Designing a helical minibinder for a Nostocales PAS domain protein

The site on this PAS domain S-box protein poses a problem of mixed chemistry. Its helical surface interleaves greasy side chains with polar and positively charged ones, beside an acidic loop. A binder must cover the hydrophobic parts without stranding polar groups away from water.

Target sequence: MTHYIDEILNTAPCGFLSFTDDGTIVMVNATLLELLGQELDELWGKKIELILPIASRIFYQTHFFPLLKMHGKAEEIYFSLKSKQGNHIPVLVNGMRREKAGSFINECIFIPIHQRIQYEDEILKAKKVAEAATIAQKQADKALYCAKEQGRNQSVIFSY

Starting binder, 63 residues in three helices: EYRELIRLIRRLERALEEKKSKEELVKIIEKIAKVSLKLHKDDPELYEKNEKLFKDIIKELKK

A model of the two together, with the target as the first chain:
């Protein structure tokens, strides 16, 4: 069961990253690794600034992270990420801040925006994918919680 | 103030794309730093991190 949920997140059609308040990456999915041309050991335990160009590092520290800290979430934010090769990759980002075991974890999904001409249509598609991924994450978390509390009486039905 | 911050960051992004001089980039970053540090003056942890960020970036650009 944990392997099934991990595999779904790992290959989701969006990038996923979680990090601590000091910017340390503690989870990254295969989709994001592939987008950036990175290996897990090159990002896990490293600072999130590693994948941000200069302007995005400033935006992250001066605006994006303060939004997460103050409001618990940041939605429909445009970033540029930096691949291992130095290419800038525009993305749409939704972030959520969660308290877990007395500390905070910041979770972000990334939808790449590859189109140069029909930019408006690609943004709309990315927004719909991001909303679906957020809903699926919340439903999976709820199913796991309900199964744990009820002794696993109904978890199989909800996972579909 | 956050609108001014975002406007300056977008200006920096365009200047980087257009490969403006190091002097022009530093001037924009110094304006961003002034606005950002004022916005975060009541949060010492954010203020210190932002101050270090701007010092490190300006130093990196001047190399």
């Amino acid at each position: 069961m944990t392997h099934y949920i991990d595999e779904i997140l790992n290959t989701a059609p969006c990038g996923f990253l979680s990090f601590t308040d000091d910017g340390t990456i503690v989870m990254v999915n295969a989709t994001l690794l592939e987008l950036l041309g990175q290996e897990l050991d090159e990002l896990w335990g490293k600072k999130i600034e590693l994948i941000l160009p200069i302007a995005s590092r400033i935006f992250y520290q001066t605006h994006f992270f303060p939004l997460l800290k103050m409001h618990g979430k940041a939605e429909e934010i445009y970033f540029s990420l930096k691949s291992k090769q130095g290419n800038h990759i525009p993305v749409l980002v939704n972030g959520m801040r969660r308290e877990k075991a007395g500390s905070f974890i910041n979770e972000c999904i990334f939808i790449p925006i590859h189109q140069r001409i029909q930019y408006e249509d690609e943004i709309l598609k990315a927004k719909k994918v991001a909303e679906a991924a957020t809903i699926a994450q919340k439903q999976a978390d709820k199913a796991l919680y309900c199964a744990k509390e009820q002794g696993r009486n109904q978890s199989v039905i909800f996972s579909y | 103030e956050y609108r001014e911050l975002i406007r300056l960051i977008r200006r920096l992004e365009r200047a980087l794309e257009e490969k403006k001089s190091k002097e022009e980039l530093v001037k924009i970053i110094e304006k961003i730093a002034k606005v950002s540090l004022k916005l975060h003056k009541d949060d010492p942890e954010l203020y210190e991190k932002n101050e270090k960020l701007f010092k490190d970036i300006i130093k990196e650009l001047k190399k």

All structures and outcomes here are computed, with each change judged from a predicted interface and not by experiment. Every round makes replacements in the reference, the best binder so far.

1. True or false: the I6L, K49R variant would outperform the starting design. Prediction: true, and it becomes the reference. On helix 1, Leu6 keeps isoleucine's contact with target His63 and adds Phe59. On helix 3, Lys49 only grazes the target, whereas Arg49 hydrogen-bonds to the target's Asp21 backbone and Gln61 and rests against its Phe65. Arginine's flat, hydrogen-rich tip suits both jobs, though either replacement could supply the gain.

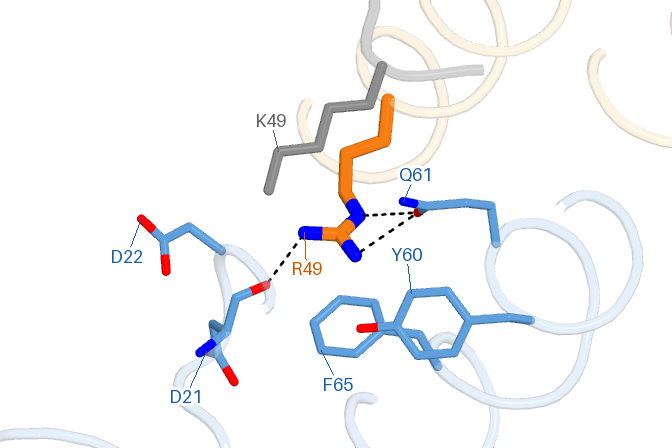
K49R near target Asp21, Gln61 and Phe65, with the old side chain gray, the new one orange and target residues blue. Only one of the repeated predictions is pictured each time, with dashes for its possible hydrogen bonds; only those that persist from model to model count as bonds in the text.

2. Would L46Y with R49V help or hurt the interaction? Prediction: hurt, severely, so the reference stays. Leu46, on helix 3, normally lies against target Phe65, Pro66 and Lys69, but this variant cannot be placed reliably. Tyrosine may be too bulky there, and valine cannot make arginine's hydrogen bonds.

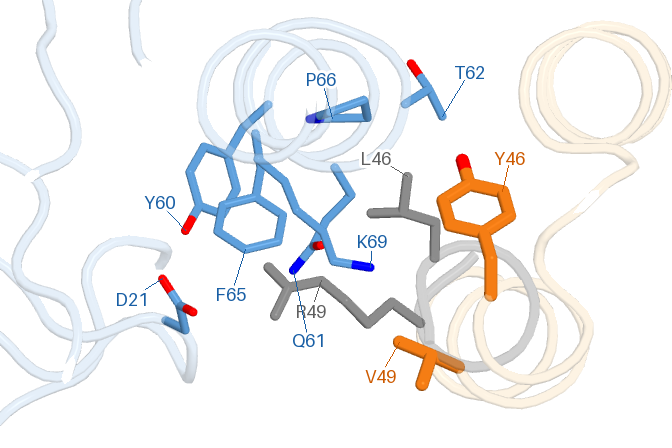
L46Y and R49V, overlaid on the earlier pose, near target Asp21, Gln61, Phe65 and Pro66.

3. Assume L6V and F54V are introduced. Does binding drop? Prediction: yes, steeply. Val6 keeps target Phe59 but loses His63. On helix 3, Phe54 covers target Ile58 and Thr62, while Val54 holds no lasting contact. Both side chains shrink, probably leaving gaps that new contacts elsewhere cannot offset.

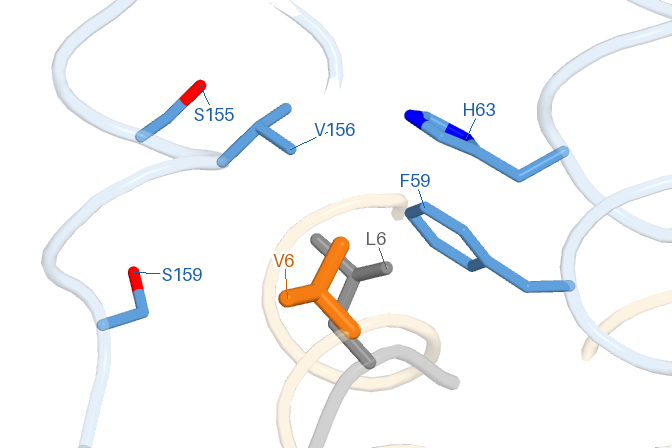
L6V near target Phe59 and His63.

4. How does the Y2I, R3P, L53F variant compare with the reference? Prediction: it binds better, and all three replacements carry forward. On helix 1, Ile2 takes over tyrosine's contact with target His63, and position 3 stays off the interface. On helix 3, Phe53 adds target Arg57 to leucine's contacts with Ile58 and Gln61. Binder Ile29 and Ile32 also reach target Ile58, and Leu46 reaches target Met70, although Glu60 loses its salt bridge to target Arg57. Broader hydrophobic coverage plausibly helps, but no replacement is isolated.

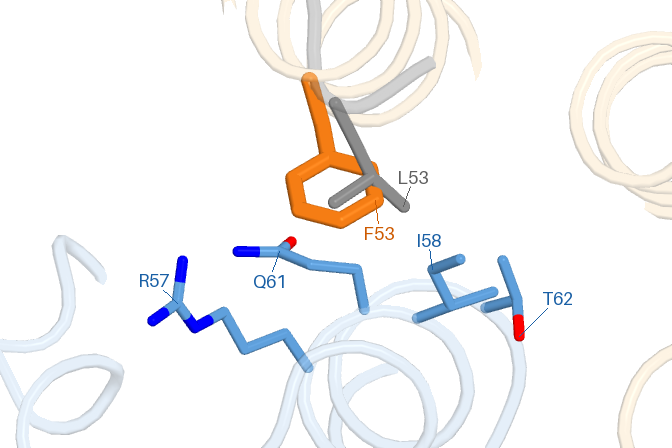
L53F near target Arg57, Ile58 and Gln61.

5. How do D43G and R49L change affinity? Prediction: they probably lower it greatly. Gly43, in a binder loop, gives up aspartate's salt bridge to target Lys69. Leu49 has no polar tip and merely brushes target Gln61, while binder Leu46 loses target Phe65. Either lost polar link could matter.

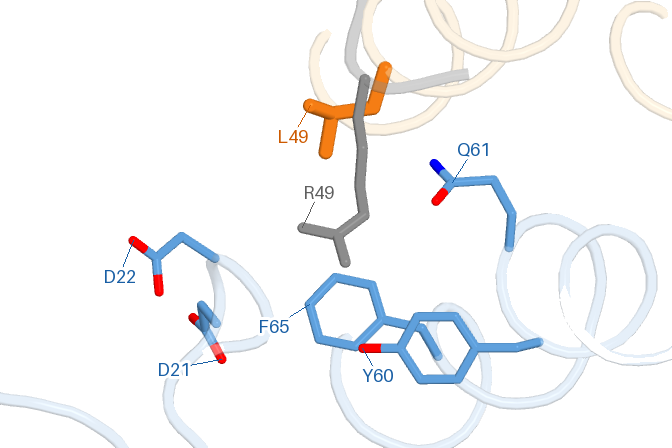
R49L near target Asp21, Gln61 and Phe65.

6. Does H40Y with E45D reduce binding? Prediction: no, binding holds, and the reference stays. On helix 2, Tyr40 preserves histidine's hydrogen bond to the target's Thr62 backbone and its contact with Pro66, adding packing against Thr62. On helix 3, the shorter Asp45 loses glutamate's salt bridge to target Lys69. The effects may be small or may cancel.

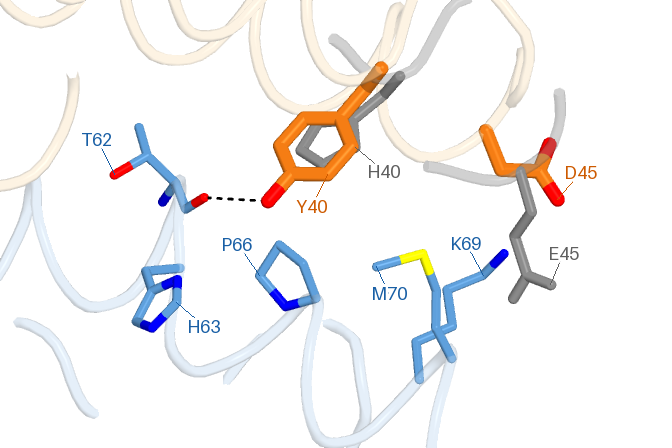
H40Y and E45D near target Thr62, Pro66 and Lys69.

7. True or false: the L16E, H40Y variant would outperform the reference. Prediction: false, the two would roughly tie. On helix 1, Glu16 keeps leucine's contact with target Ile54, adds Pro53 and His88, and hydrogen-bonds to the target backbone at Ile54 and Ala55. Tyr40 behaves as before. Contacts shift elsewhere, and the cost of taking a carboxylate out of water may offset its new bonds.

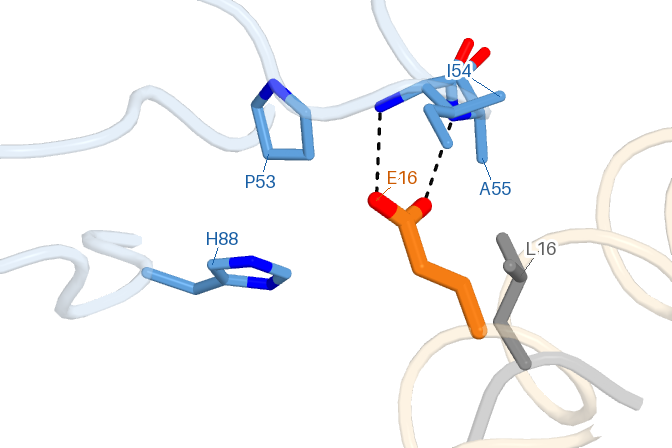
L16E near target Pro53, Ile54, Ala55 and His88.

8. Would L5F, I32T and S36W help or hurt? Prediction: hurt, by a wide margin. On helix 1, Phe5 trades leucine's contact with target Thr62 for His63. On helix 2, Thr32 largely lets go of target Ile58, and Trp36 takes serine's place against target Thr62. The binder shifts, pulling its Ile9 off target Phe59 and Leu16 off target Ile54. The large rings may crowd the interface.

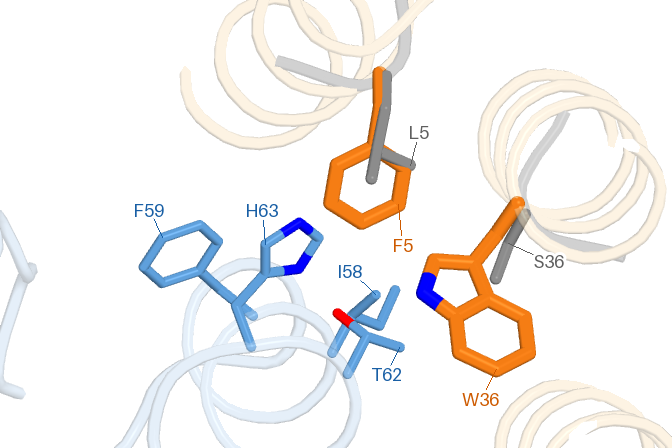
L5F and S36W near target Thr62 and His63, with the old binder overlaid on the new pose.

9. Assume I9T, D43S and R49E are introduced. Does binding drop? Prediction: yes, sharply. On helix 1, the smaller, more polar Thr9 keeps target Phe59 but loses Ile58. Ser43 abandons the salt bridge to target Lys69. Glu49 forfeits arginine's hydrogen bonds and brings negative charge near target Asp21 and Asp22, which may repel it.

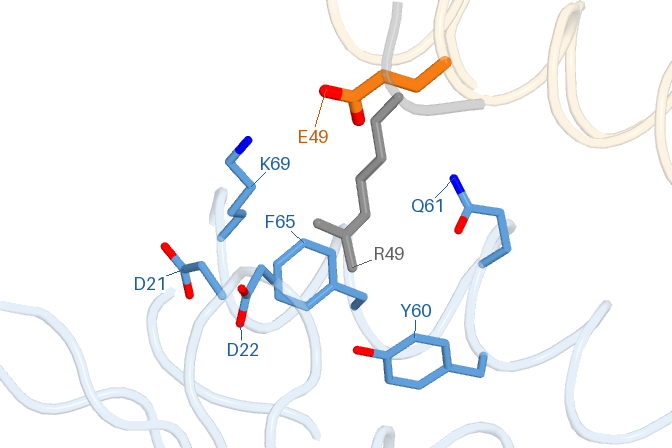
R49E near target Asp21, Asp22, Gln61 and Lys69.

10. Where does the L16E, E51K variant stand against the reference? Prediction: it matches it closely. Glu16 again bonds to the target backbone at Ile54 and Ala55, while binder Ile57 and Leu61 lose target Ile54. Position 51, on helix 3, stays clear of the target with either charge. The added bonds appear to be a trade against lost packing.

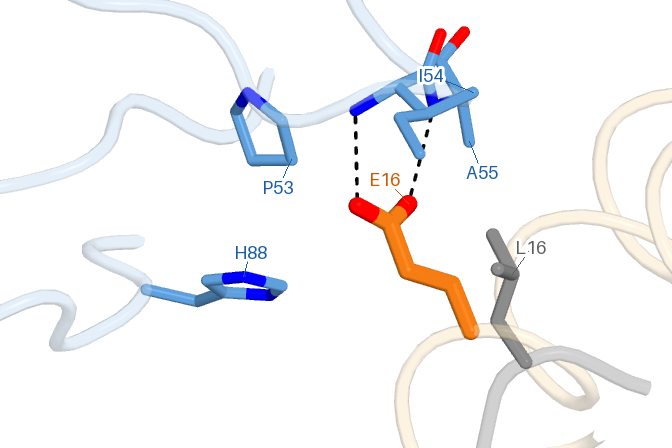
L16E beside target Pro53, Ile54, Ala55 and His88.

11. How do I9V, L39F and E45T change affinity? Prediction: they probably cut it severely. Val9 loses isoleucine's packing on target Ile58 and Phe59. On helix 2, Leu39 only skims target Thr62, and Phe39 has no stable contact. Thr45 touches target Lys69 without a salt bridge. Since that bridge is lost harmlessly in round 6, suspicion falls more on Val9, though Phe39 may contribute.

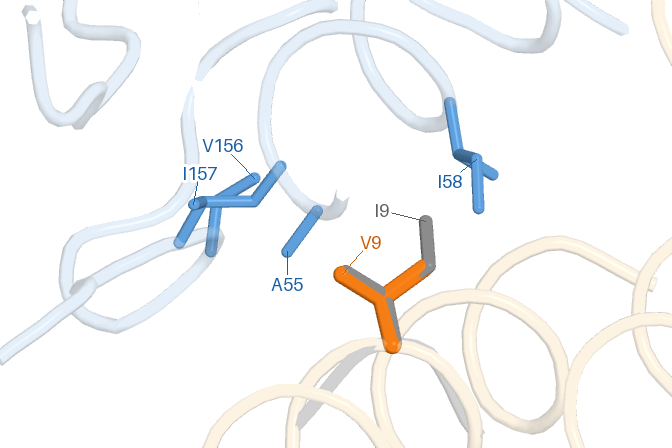
I9V near target Ala55 and Ile58, with the old binder overlaid on the new pose.

12. Does L12M with H40Y reduce binding? Prediction: no, it stays about level. On helix 1, flexible Met12 contacts target Ile58 where leucine meets Ala55. Tyr40 keeps its backbone bond and reaches target Met70. However, binder Phe54 loses target Ile58, and Ile57 and Leu61 lose target Ile54, so packing seems merely redistributed.

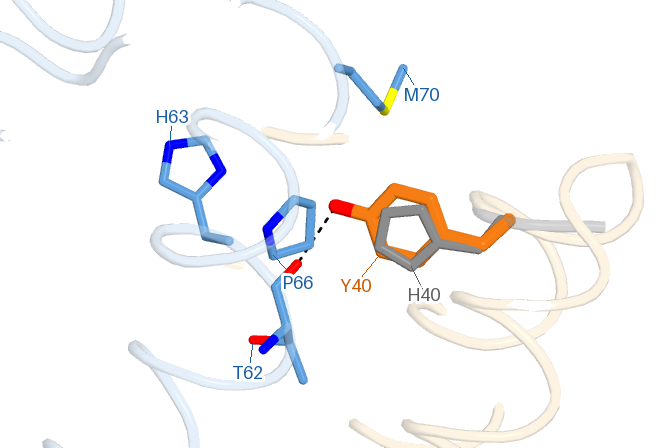
H40Y near target Thr62, Pro66 and Met70, with the old binder overlaid on the new pose.

13. True or false: the L5G, D43N variant would outperform the reference. Prediction: false, they would be about even. Gly5 gives up leucine's contact with target Thr62, and neutral Asn43 exchanges the salt bridge to target Lys69 for a glancing touch on Met70. Both old contacts look dispensable, which points toward Arg49 as the costlier loss in round 5.

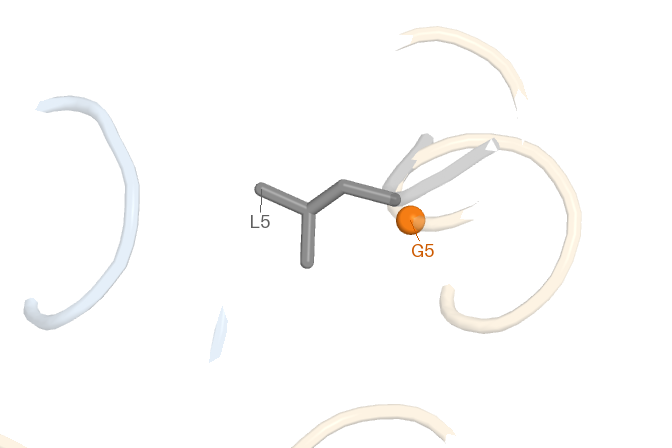
L5G, with the old binder overlaid on the new pose and no target residue close enough to draw.

14. Would L12M, H40Y and D43H help or hurt? Prediction: neither, really. Met12 and Tyr40 repeat their round 12 contacts, while His43 lies against target Met70 instead of pairing with Lys69. Again, position 43 seems not to need a negative charge.

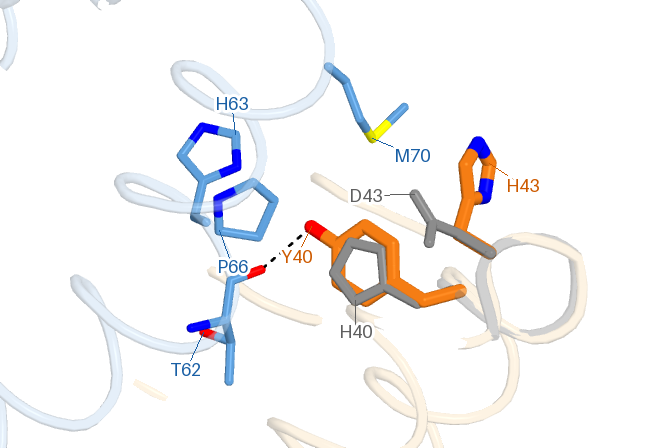
H40Y and D43H near target Thr62, Pro66 and Met70, with the old binder overlaid on the new pose.

15. Assume L5I, L46Q and L61S are introduced. Does binding drop? Prediction: yes, a great deal. Ile5 scarcely reaches target Thr62. Polar Gln46 leaves the target's Phe65, Pro66, Lys69 and Met70, and Ser61, late in helix 3, nearly loses target Ile54. Binder His40 and Asp43 also lose their polar links. As position 5 tolerates even glycine, the helix 3 leucines are the likelier losses.

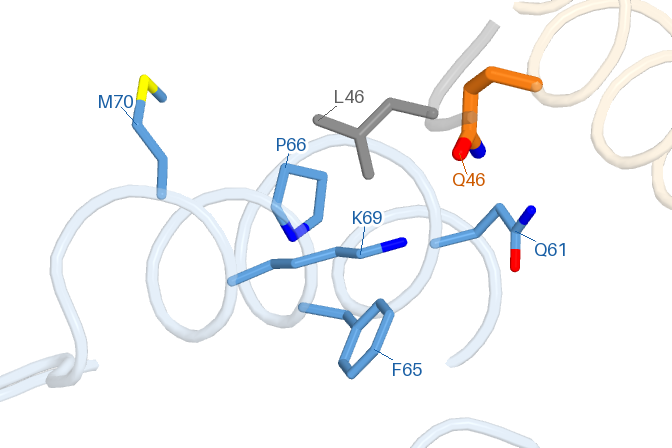
L46Q near target Gln61, Phe65, Pro66, Lys69 and Met70.

16. How does the L6I, R49K, F54D variant compare with the reference? Prediction: it falls far short. No trustworthy binding arrangement emerges, so the new contacts are unknown. Ile6 and Lys49 restore starting residues, undoing round 1. Asp54 puts a charge where phenylalanine covers target Ile58 and Thr62, probably a costly mismatch.

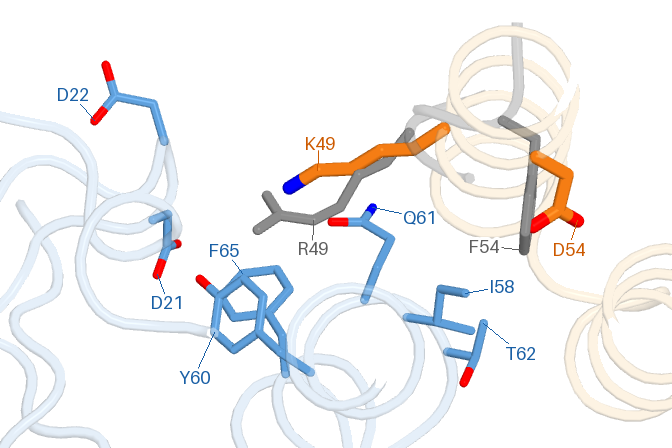
R49K and F54D near target Asp21, Ile58, Gln61 and Thr62.

17. How do L5E and N50L change affinity? Prediction: they probably leave it unchanged. Glu5 keeps target Thr62 and adds a hydrogen bond to His63. On helix 3, Leu50 exchanges asparagine's hydrogen bond to the target's Gln61 backbone for packing on Gln61 and Thr62. The polar gain and loss may balance.

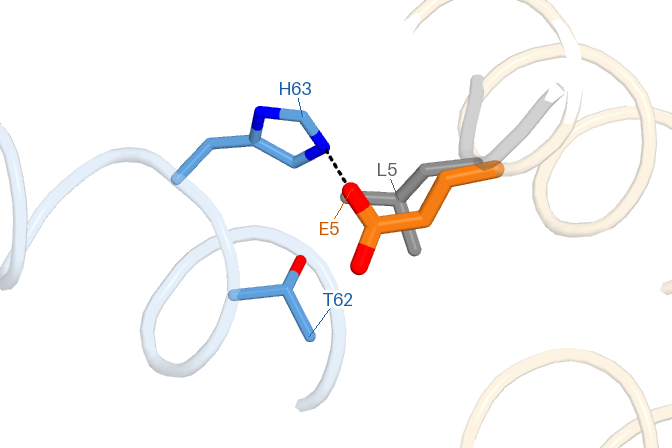
L5E near target Thr62 and His63, with the old binder overlaid on the new pose.

18. Do L46R, R49M and N50F reduce binding? Prediction: yes, plainly. Arg46 loses all of leucine's contacts, perhaps repelled by target Lys69. Met49 cannot reproduce arginine's hydrogen bonds and only brushes target Gln61. Phe50 swaps asparagine's backbone bond for packing on target Gln61 and Thr62, apparently too little compensation.

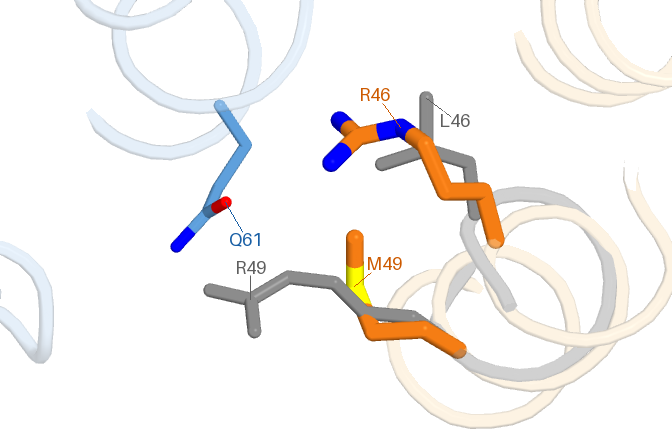
R49M and L46R near target Gln61, with the old binder overlaid on the new pose.

19. True or false: the E45A, N50H, L61F variant would outperform the reference. Prediction: false, it would underperform. Ala45 loses the salt bridge to target Lys69. His50 keeps the bond to the target's Gln61 backbone and adds packing on Gln61 and Thr62, while Phe61 still meets target Ile54. With that bridge dispensable in round 6, the contacts do not readily explain the decline.

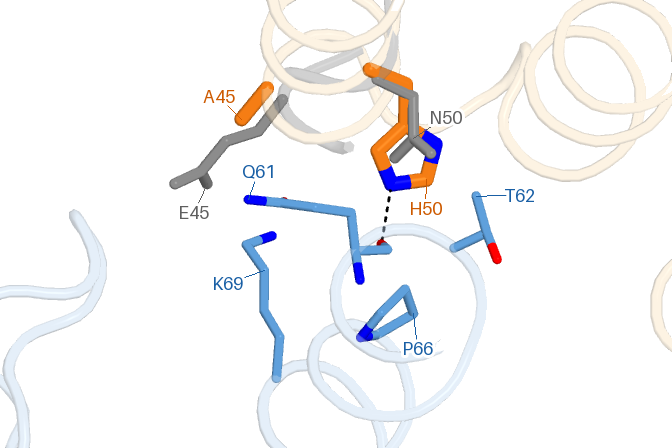
N50H and E45A near target Gln61, Thr62 and Lys69.

The best design overall is the round 4 variant. It carries Y2I, R3P, I6L, K49R and L53F, has a confidently modelled interface, and is predicted to bind better than the start.

Final sequence: EIPELLRLIRRLERALEEKKSKEELVKIIEKIAKVSLKLHKDDPELYERNEKFFKDIIKELKK

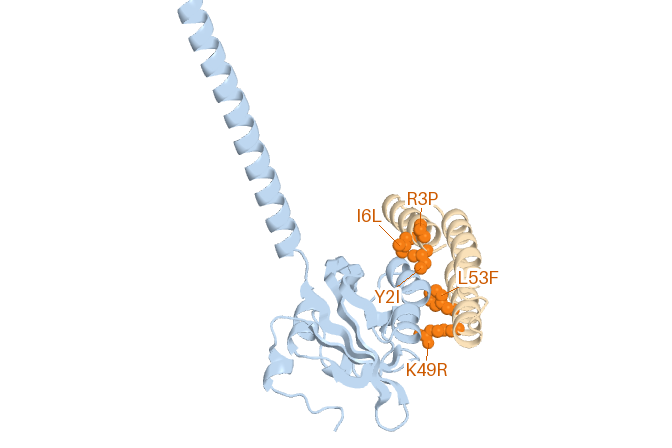
The final complex, with the target pale blue, the binder pale orange and side chains that differ from the start as orange spheres.

What does this target want? Because replacements always come in groups, preferences at single positions are inferences. The predictions favor generous hydrophobic cover over the target's Ile54, Ile58, Phe59 and Thr62, supplied by binder Leu6, Ile9, Phe53 and Phe54 with support from Ile32, Ile57 and Leu61. They also favor leucine at binder position 46, against target Phe65, Pro66 and Met70, and arginine at 49, bonding to the target's Asp21 backbone and Gln61. Every variant that replaces Ile9, Leu46, Arg49 or Phe54 is predicted to bind less well.

Binder position 40 accepts histidine or tyrosine, both bonding to the target's Thr62 backbone. Positions 12, 16, 43 and 51 allow some variation, and neither salt bridge to target Lys69 appears essential. The predictions argue against smaller or polar side chains at 9 and 54, polar ones at 46, giving up arginine at 49, and probably large rings at 5 and 36 together. Extra contacts alone do not ensure better predicted binding.